# A minibinder against a polyketide cyclase

The starting design is an 89-residue helical minibinder that lays its first and third helices against a polyketide cyclase from Actinomycetes.

Target sequence: MVAVAFAVSREVAFDYLSDPRRRPEWQSSLARVEQVDGEVRAGQTWVDVTRPGPRPRMETTELDRPRRWSERGTWRGLAAVLTLDFAEVRAGCEVTATMRVSGRGAAALPARVLGLLAPRAVRADLRRAARLLTG

Starting design: NNNEEEENEKLAKLAAKALKGVIEFVASGKGPEKHIKKIVKIIIDAFKSGEVSSKVALTVGAFVALIVEDEDAKLFVKEFVKEFKKAKN

Predicted complex (target, then binder):
Amino acid sequence: MVAVAFAVSREVAFDYLSDPRRRPEWQSSLARVEQVDGEVRAGQTWVDVTRPGPRPRMETTELDRPRRWSERGTWRGLAAVLTLDFAEVRAGCEVTATMRVSGRGAAALPARVLGLLAPRAVRADLRRAARLLTG
Amino acid sequence: NNNEEEENEKLAKLAAKALKGVIEFVASGKGPEKHIKKIVKIIIDAFKSGEVSSKVALTVGAFVALIVEDEDAKLFVKEFVKEFKKAKN
């Protein structure tokens, strides 16, 4: 669980962070997205093209604008769920990220590794998004 | 648990270093075998120096093997096992 302050309203932050077409602007591990299915909605799918090579299939699993957004990604026995909760604060909003990584069979140990890496990466990426929205 | 937290920190640090190696390998267009050997060396040097346990080295090895896929994974595993056996003896 990590939390990052944004100097914009929940609605502005939510709309930016929930749009897969904007994701490569702020997520450092992501080179691009492909096969983006329509507009931002619950059930929207796309493919992440990551710099290390994996190409997980992604889905928006929750979209409760402007309070909560969730996605699930799957790739070769790995599954990851990212949930963003948006709270109103005096100077804008606070975005709290929760991430859970799981793996089956040969992916079980790799999932543990990703789970240890993820909080640092997510915090850094959200801080970049916060800077982009104010700058 | 202090020992578990310390081991997780060493695992995360080594995995991040190995992951950077994977990114370089992909960016090179998955070029010659030397990129795979470089990733193996990152992990094995950490094990040989005592920086990480054999358990941590093997765990990071499994992580890389999953990520690089297919023929690259086969080459990685072959080189990793060879060097790990040498370093353990």

Binder helix 1 runs from the target's helical residues V113, L116 and L117 to a target loop at R51 and P52. Binder helix 3 meets the same helical stretch and extends toward the target's W75, R76 and L78. Every structure and binding effect here is computed; none of these binders has been made or tested.

Each design below makes one mutation in the working design, the best so far, and is compared with it.

## The nonpolar faces of helices 1 and 3

Q: What does F63I, in binder helix 3, do?

A: It is expected to reduce affinity sharply. The phenylalanine lies against the target's P110, V113, L114 and L117, whereas with isoleucine the model cannot place the binder reliably. A shorter, branched side chain probably cannot cover this nonpolar patch as the ring does. F63 stays.

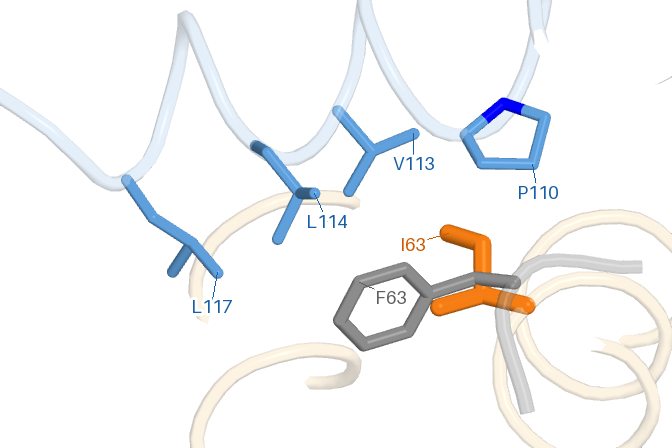
Binder mutation F63I near target P110, V113, L114 and L117, with the old side chain gray, the new one orange and target residues blue. Here and below, any dashes link polar atoms that lie close in one sampled model; a bond that most other predictions lack is treated as absent in the text.

Q: How does L19A, in helix 1, fare?

A: This design is a much poorer predicted binder. Leucine rests on the target's P52, while alanine keeps no consistent contact. A lone methyl group seems too short to reach the proline ring, and L19 is retained.

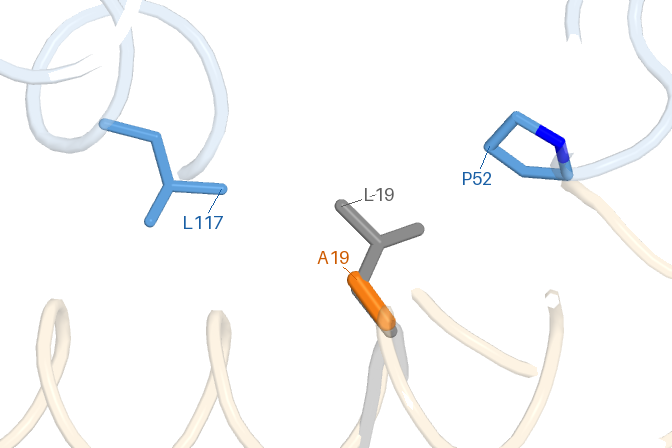
L19A with target P52 and L117.

Q: What follows from T59A, in helix 3?

A: The design is predicted to bind better. Threonine only grazes the target's L109 and V113, but alanine settles against L109. Elsewhere, binder A12 gains contact with target L116, and binder A62 with target P110. Removing a branched, partly polar side chain may let the nonpolar surfaces fit more closely. T59A enters the working design.

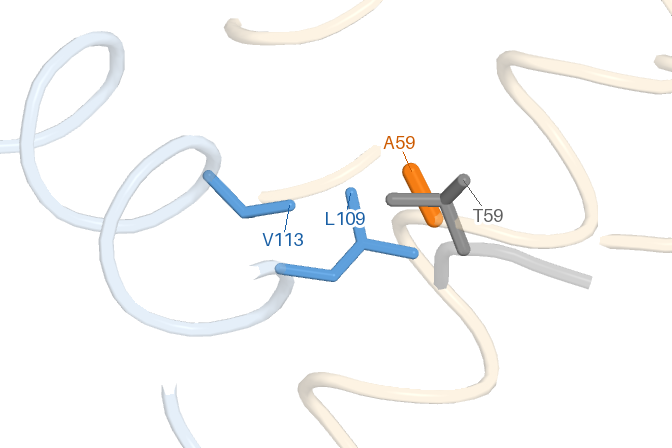
T59A with target L109 and V113.

Q: And L19W, back in helix 1?

A: It is less likely to bind, by the model. Tryptophan keeps leucine's contact with target P52 and also reaches L117, so the contacts alone do not explain the decline. Taken with the alanine result, it suggests a site suited to a medium-sized side chain. Leucine remains.

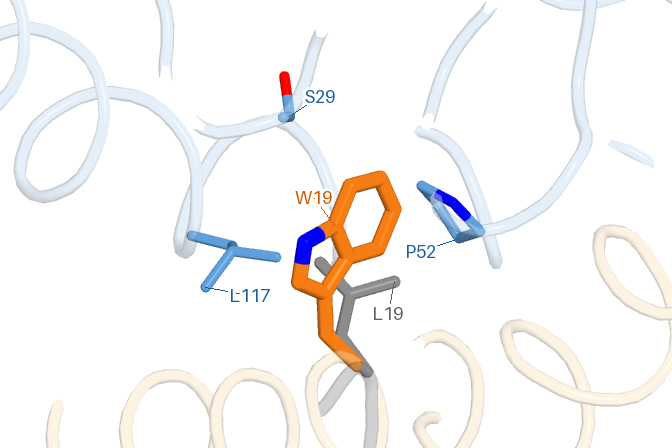
L19W with target S29, P52 and L117.

## The near end of helix 1 and the far end of helix 3

Q: What happens when E9R reverses a charge early in helix 1?

A: Predicted affinity is essentially unchanged. In the working design, E9 forms a salt bridge with the target's R120; arginine has no lasting target contact. The bridge appears to contribute little, perhaps because water competes for the charges. The mutation is not kept.

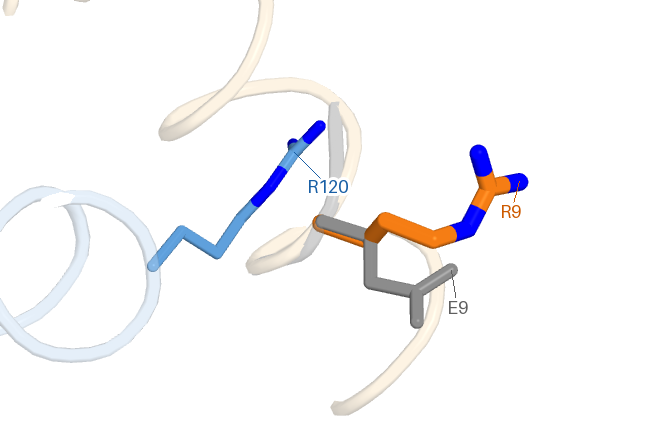
E9R with target R120.

Q: What is the effect of L66Y, late in helix 3?

A: It is expected to enhance affinity. Leucine touches the target's W75, L78, A107 and P110 and makes a backbone hydrogen bond to R76. Tyrosine preserves all of this, adds packing against R76 and A106, and hydrogen-bonds to the backbone of G77.

A broad ring with a polar tip plausibly suits a site where nonpolar side chains border available backbone groups. Although binder A62 loses its contact with target P110, L66Y joins T59A in the working design.

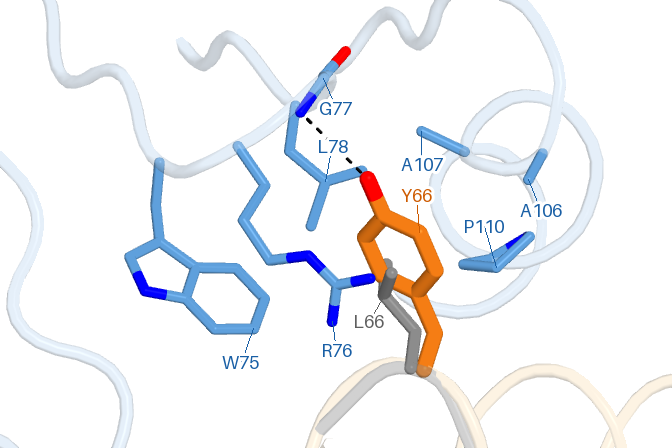
L66Y with target W75, R76, G77, L78, A106, A107 and P110.

Q: How does L11E, in helix 1, compare?

A: It is predicted to bind about as well. Leucine contacts the target's V113 and L116. Glutamate gives up V113, keeps L116 and forms a salt bridge with R112, so the new charge pair may offset the lost nonpolar contact. L11 stays.

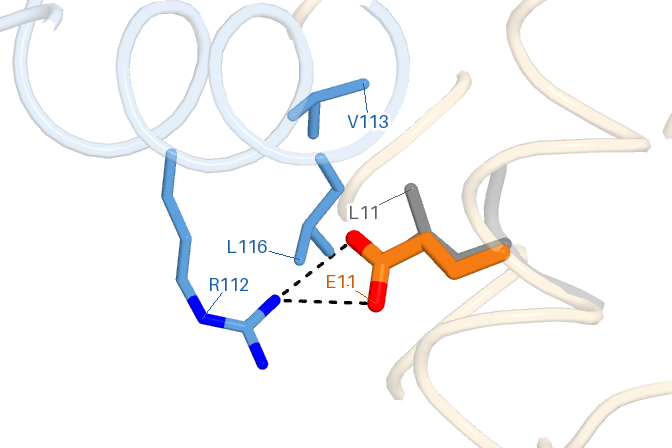
L11E with target R112, V113 and L116.

## The middle of helix 1

Q: What comes of A15K?

A: It is predicted to destabilize the complex severely. Alanine sits against the target's L117, and with lysine no dependable binding arrangement emerges. A long, charged side chain probably finds neither room nor a polar partner here. The working design keeps A15.

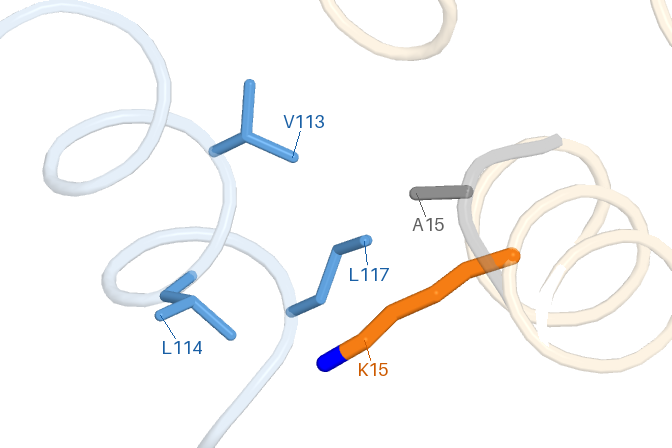
A15K with target V113, L114 and L117.

## The acidic positions flanking the interface

Q: What does E69D do in the loop after helix 3?

A: Expected affinity hardly moves. Glutamate lies against the target's W75 and R76 and forms a salt bridge with R76. The shorter aspartate holds neither contact, but neighboring binder D70 takes up a bridge to R76, which may compensate. E69 is retained.

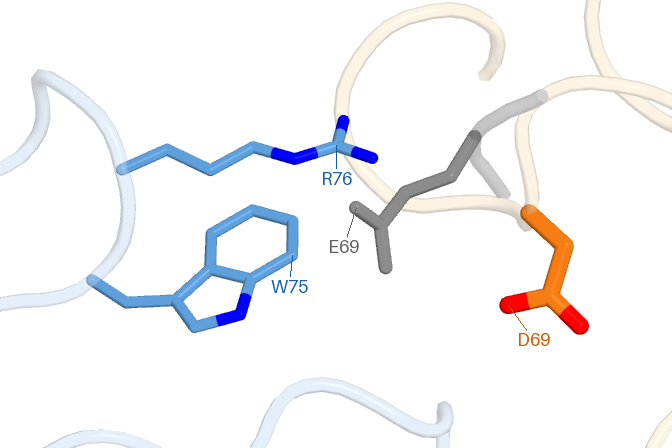
E69D with target W75 and R76.

Q: And the same shortening in helix 1, E9D?

A: This design is about equally likely to bind, by the model. Aspartate preserves glutamate's salt bridge to target R120, so side-chain length seems to matter little here. The working design is unchanged.

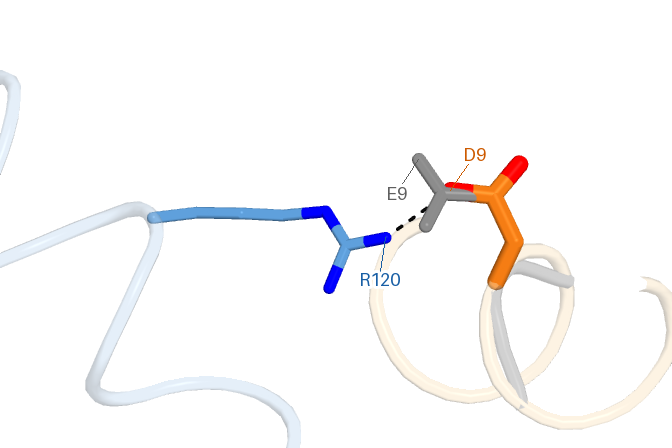
E9D with target R120.

## Along the nonpolar faces

Q: How does F63I fare now that helix 3 carries A59 and Y66?

A: It is again predicted to bind far worse. Phenylalanine here contacts the target's P110, V113 and L117, while isoleucine reaches only P110 and V113. Other contacts disappear too: binder A12 with target L116, binder L19 with target P52, and binder A62 with target L109. The ring appears to help seat both helices, and F63 stays.

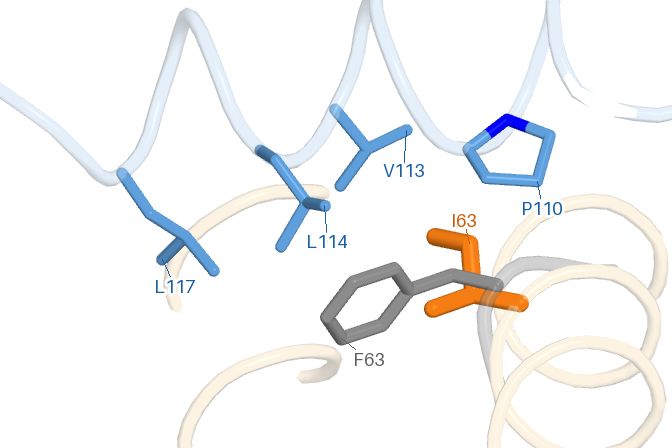
F63I with target P110, V113, L114 and L117.

Q: What about I23Q, farther along helix 1?

A: It is a comparable predicted binder. Glutamine lies against the target's R51 and P52 just as isoleucine does, and binder A12 picks up contact with target R120. The methylene groups of glutamine may supply all the packing this site needs. The mutation is not carried forward.

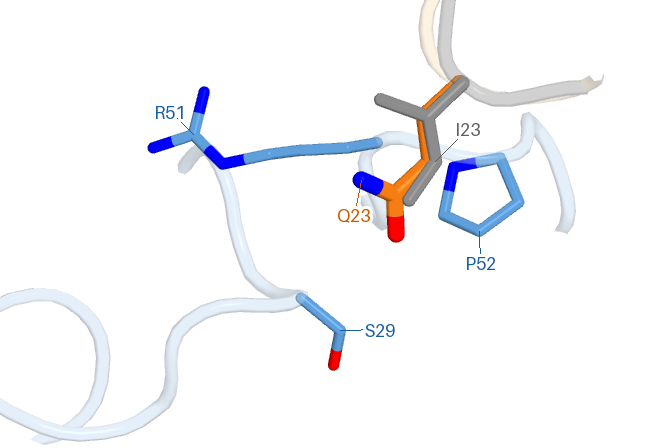
I23Q with target S29, R51 and P52.

## The periphery of the interface

Q: What happens when E9N removes a charge from helix 1?

A: The predicted stability of the complex is about the same. A hydrogen bond to target R120 replaces the salt bridge. With arginine, aspartate and asparagine all tolerated, charge at position 9 seems unimportant. E9 remains.

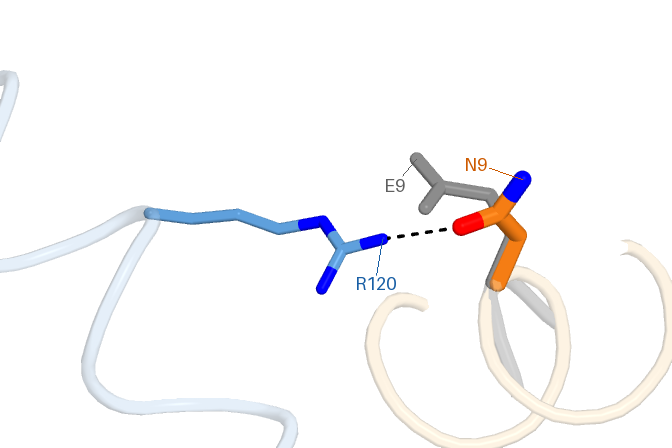
E9N with target R120.

Q: How does I67V, at the end of helix 3, fare?

A: It is expected to leave affinity much as it is. In the working design, isoleucine only brushes the target's P54 and W75, whereas valine rests on P54. Both are branched and nonpolar, and the difference in fit is apparently too small to matter. I67 is kept.

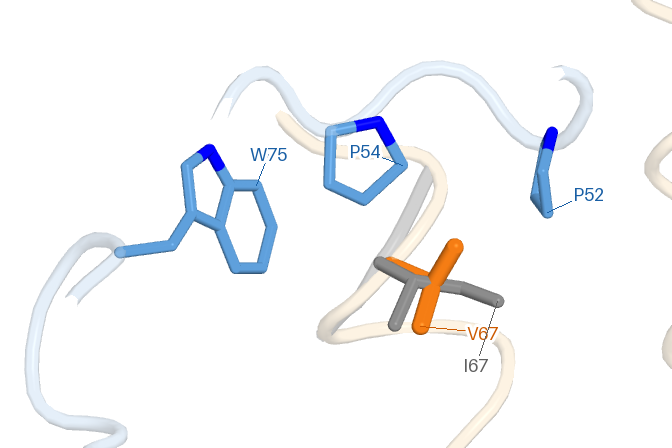
I67V with target P52, P54 and W75.

Q: What does the loop mutation E69M do?

A: The design is predicted to bind similarly. Methionine keeps the contacts with target W75 and R76 but cannot form the salt bridge. Either the bridge is worth little, or nonpolar packing makes up for it. E69 stays.

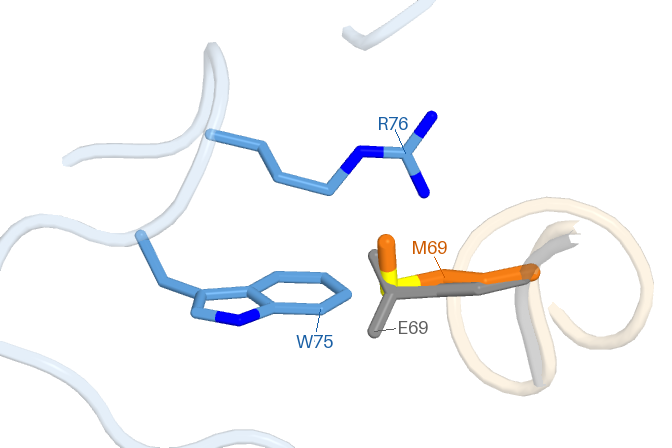
E69M with target W75 and R76.

Q: What is the effect of A12F, in helix 1?

A: By the model, it is no more or less likely to bind. Alanine touches target L116, and phenylalanine extends this to L117 and R120, but binder L11 loses contact with target V113. The gain and loss may cancel, and A12 is retained.

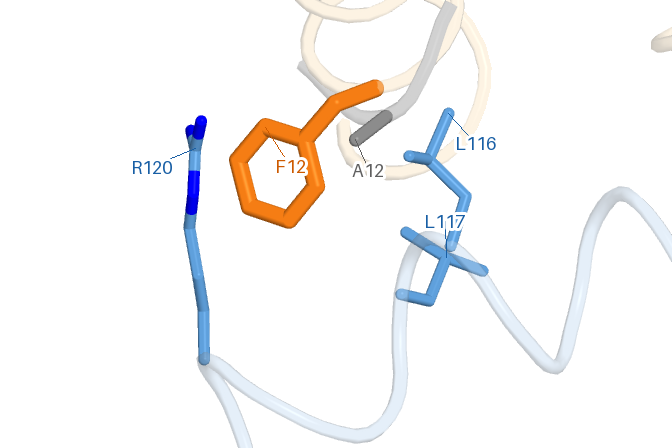
A12F with target L116, L117 and R120.

## The whole interface

The best design overall carries T59A and L66Y. It is predicted to bind far better than the starting design, and the model is confident of its interface.

Final design: NNNEEEENEKLAKLAAKALKGVIEFVASGKGPEKHIKKIVKIIIDAFKSGEVSSKVALAVGAFVAYIVEDEDAKLFVKEFVKEFKKAKN

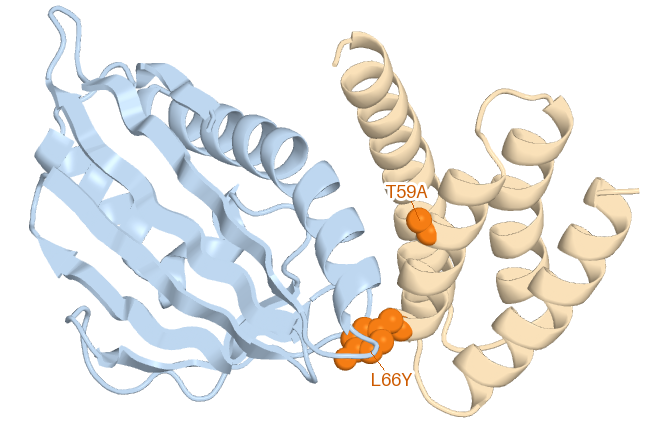
The final complex, with the target pale blue, the binder pale orange and the side chains that differ from the start as orange spheres.

The predictions favor a closely fitted nonpolar center. Binder position 63 calls for phenylalanine over the target's P110, V113 and L117, and position 19 for a medium-sized leucine against P52. Small alanines suit position 15, facing target L117, and position 59, facing target L109. At position 66, tyrosine is preferred to leucine, lying against the target's W75 and L78 while bonding to the G77 backbone.

Binder positions 9, 11, 12, 23, 67 and 69 tolerate the mutations tried, and their salt bridges or added contacts bring no clear predicted gain. The changes to avoid, by the model, are replacing the ring at 63 with isoleucine, putting a long, charged side chain at 15, and making position 19 as small as alanine or as bulky as tryptophan.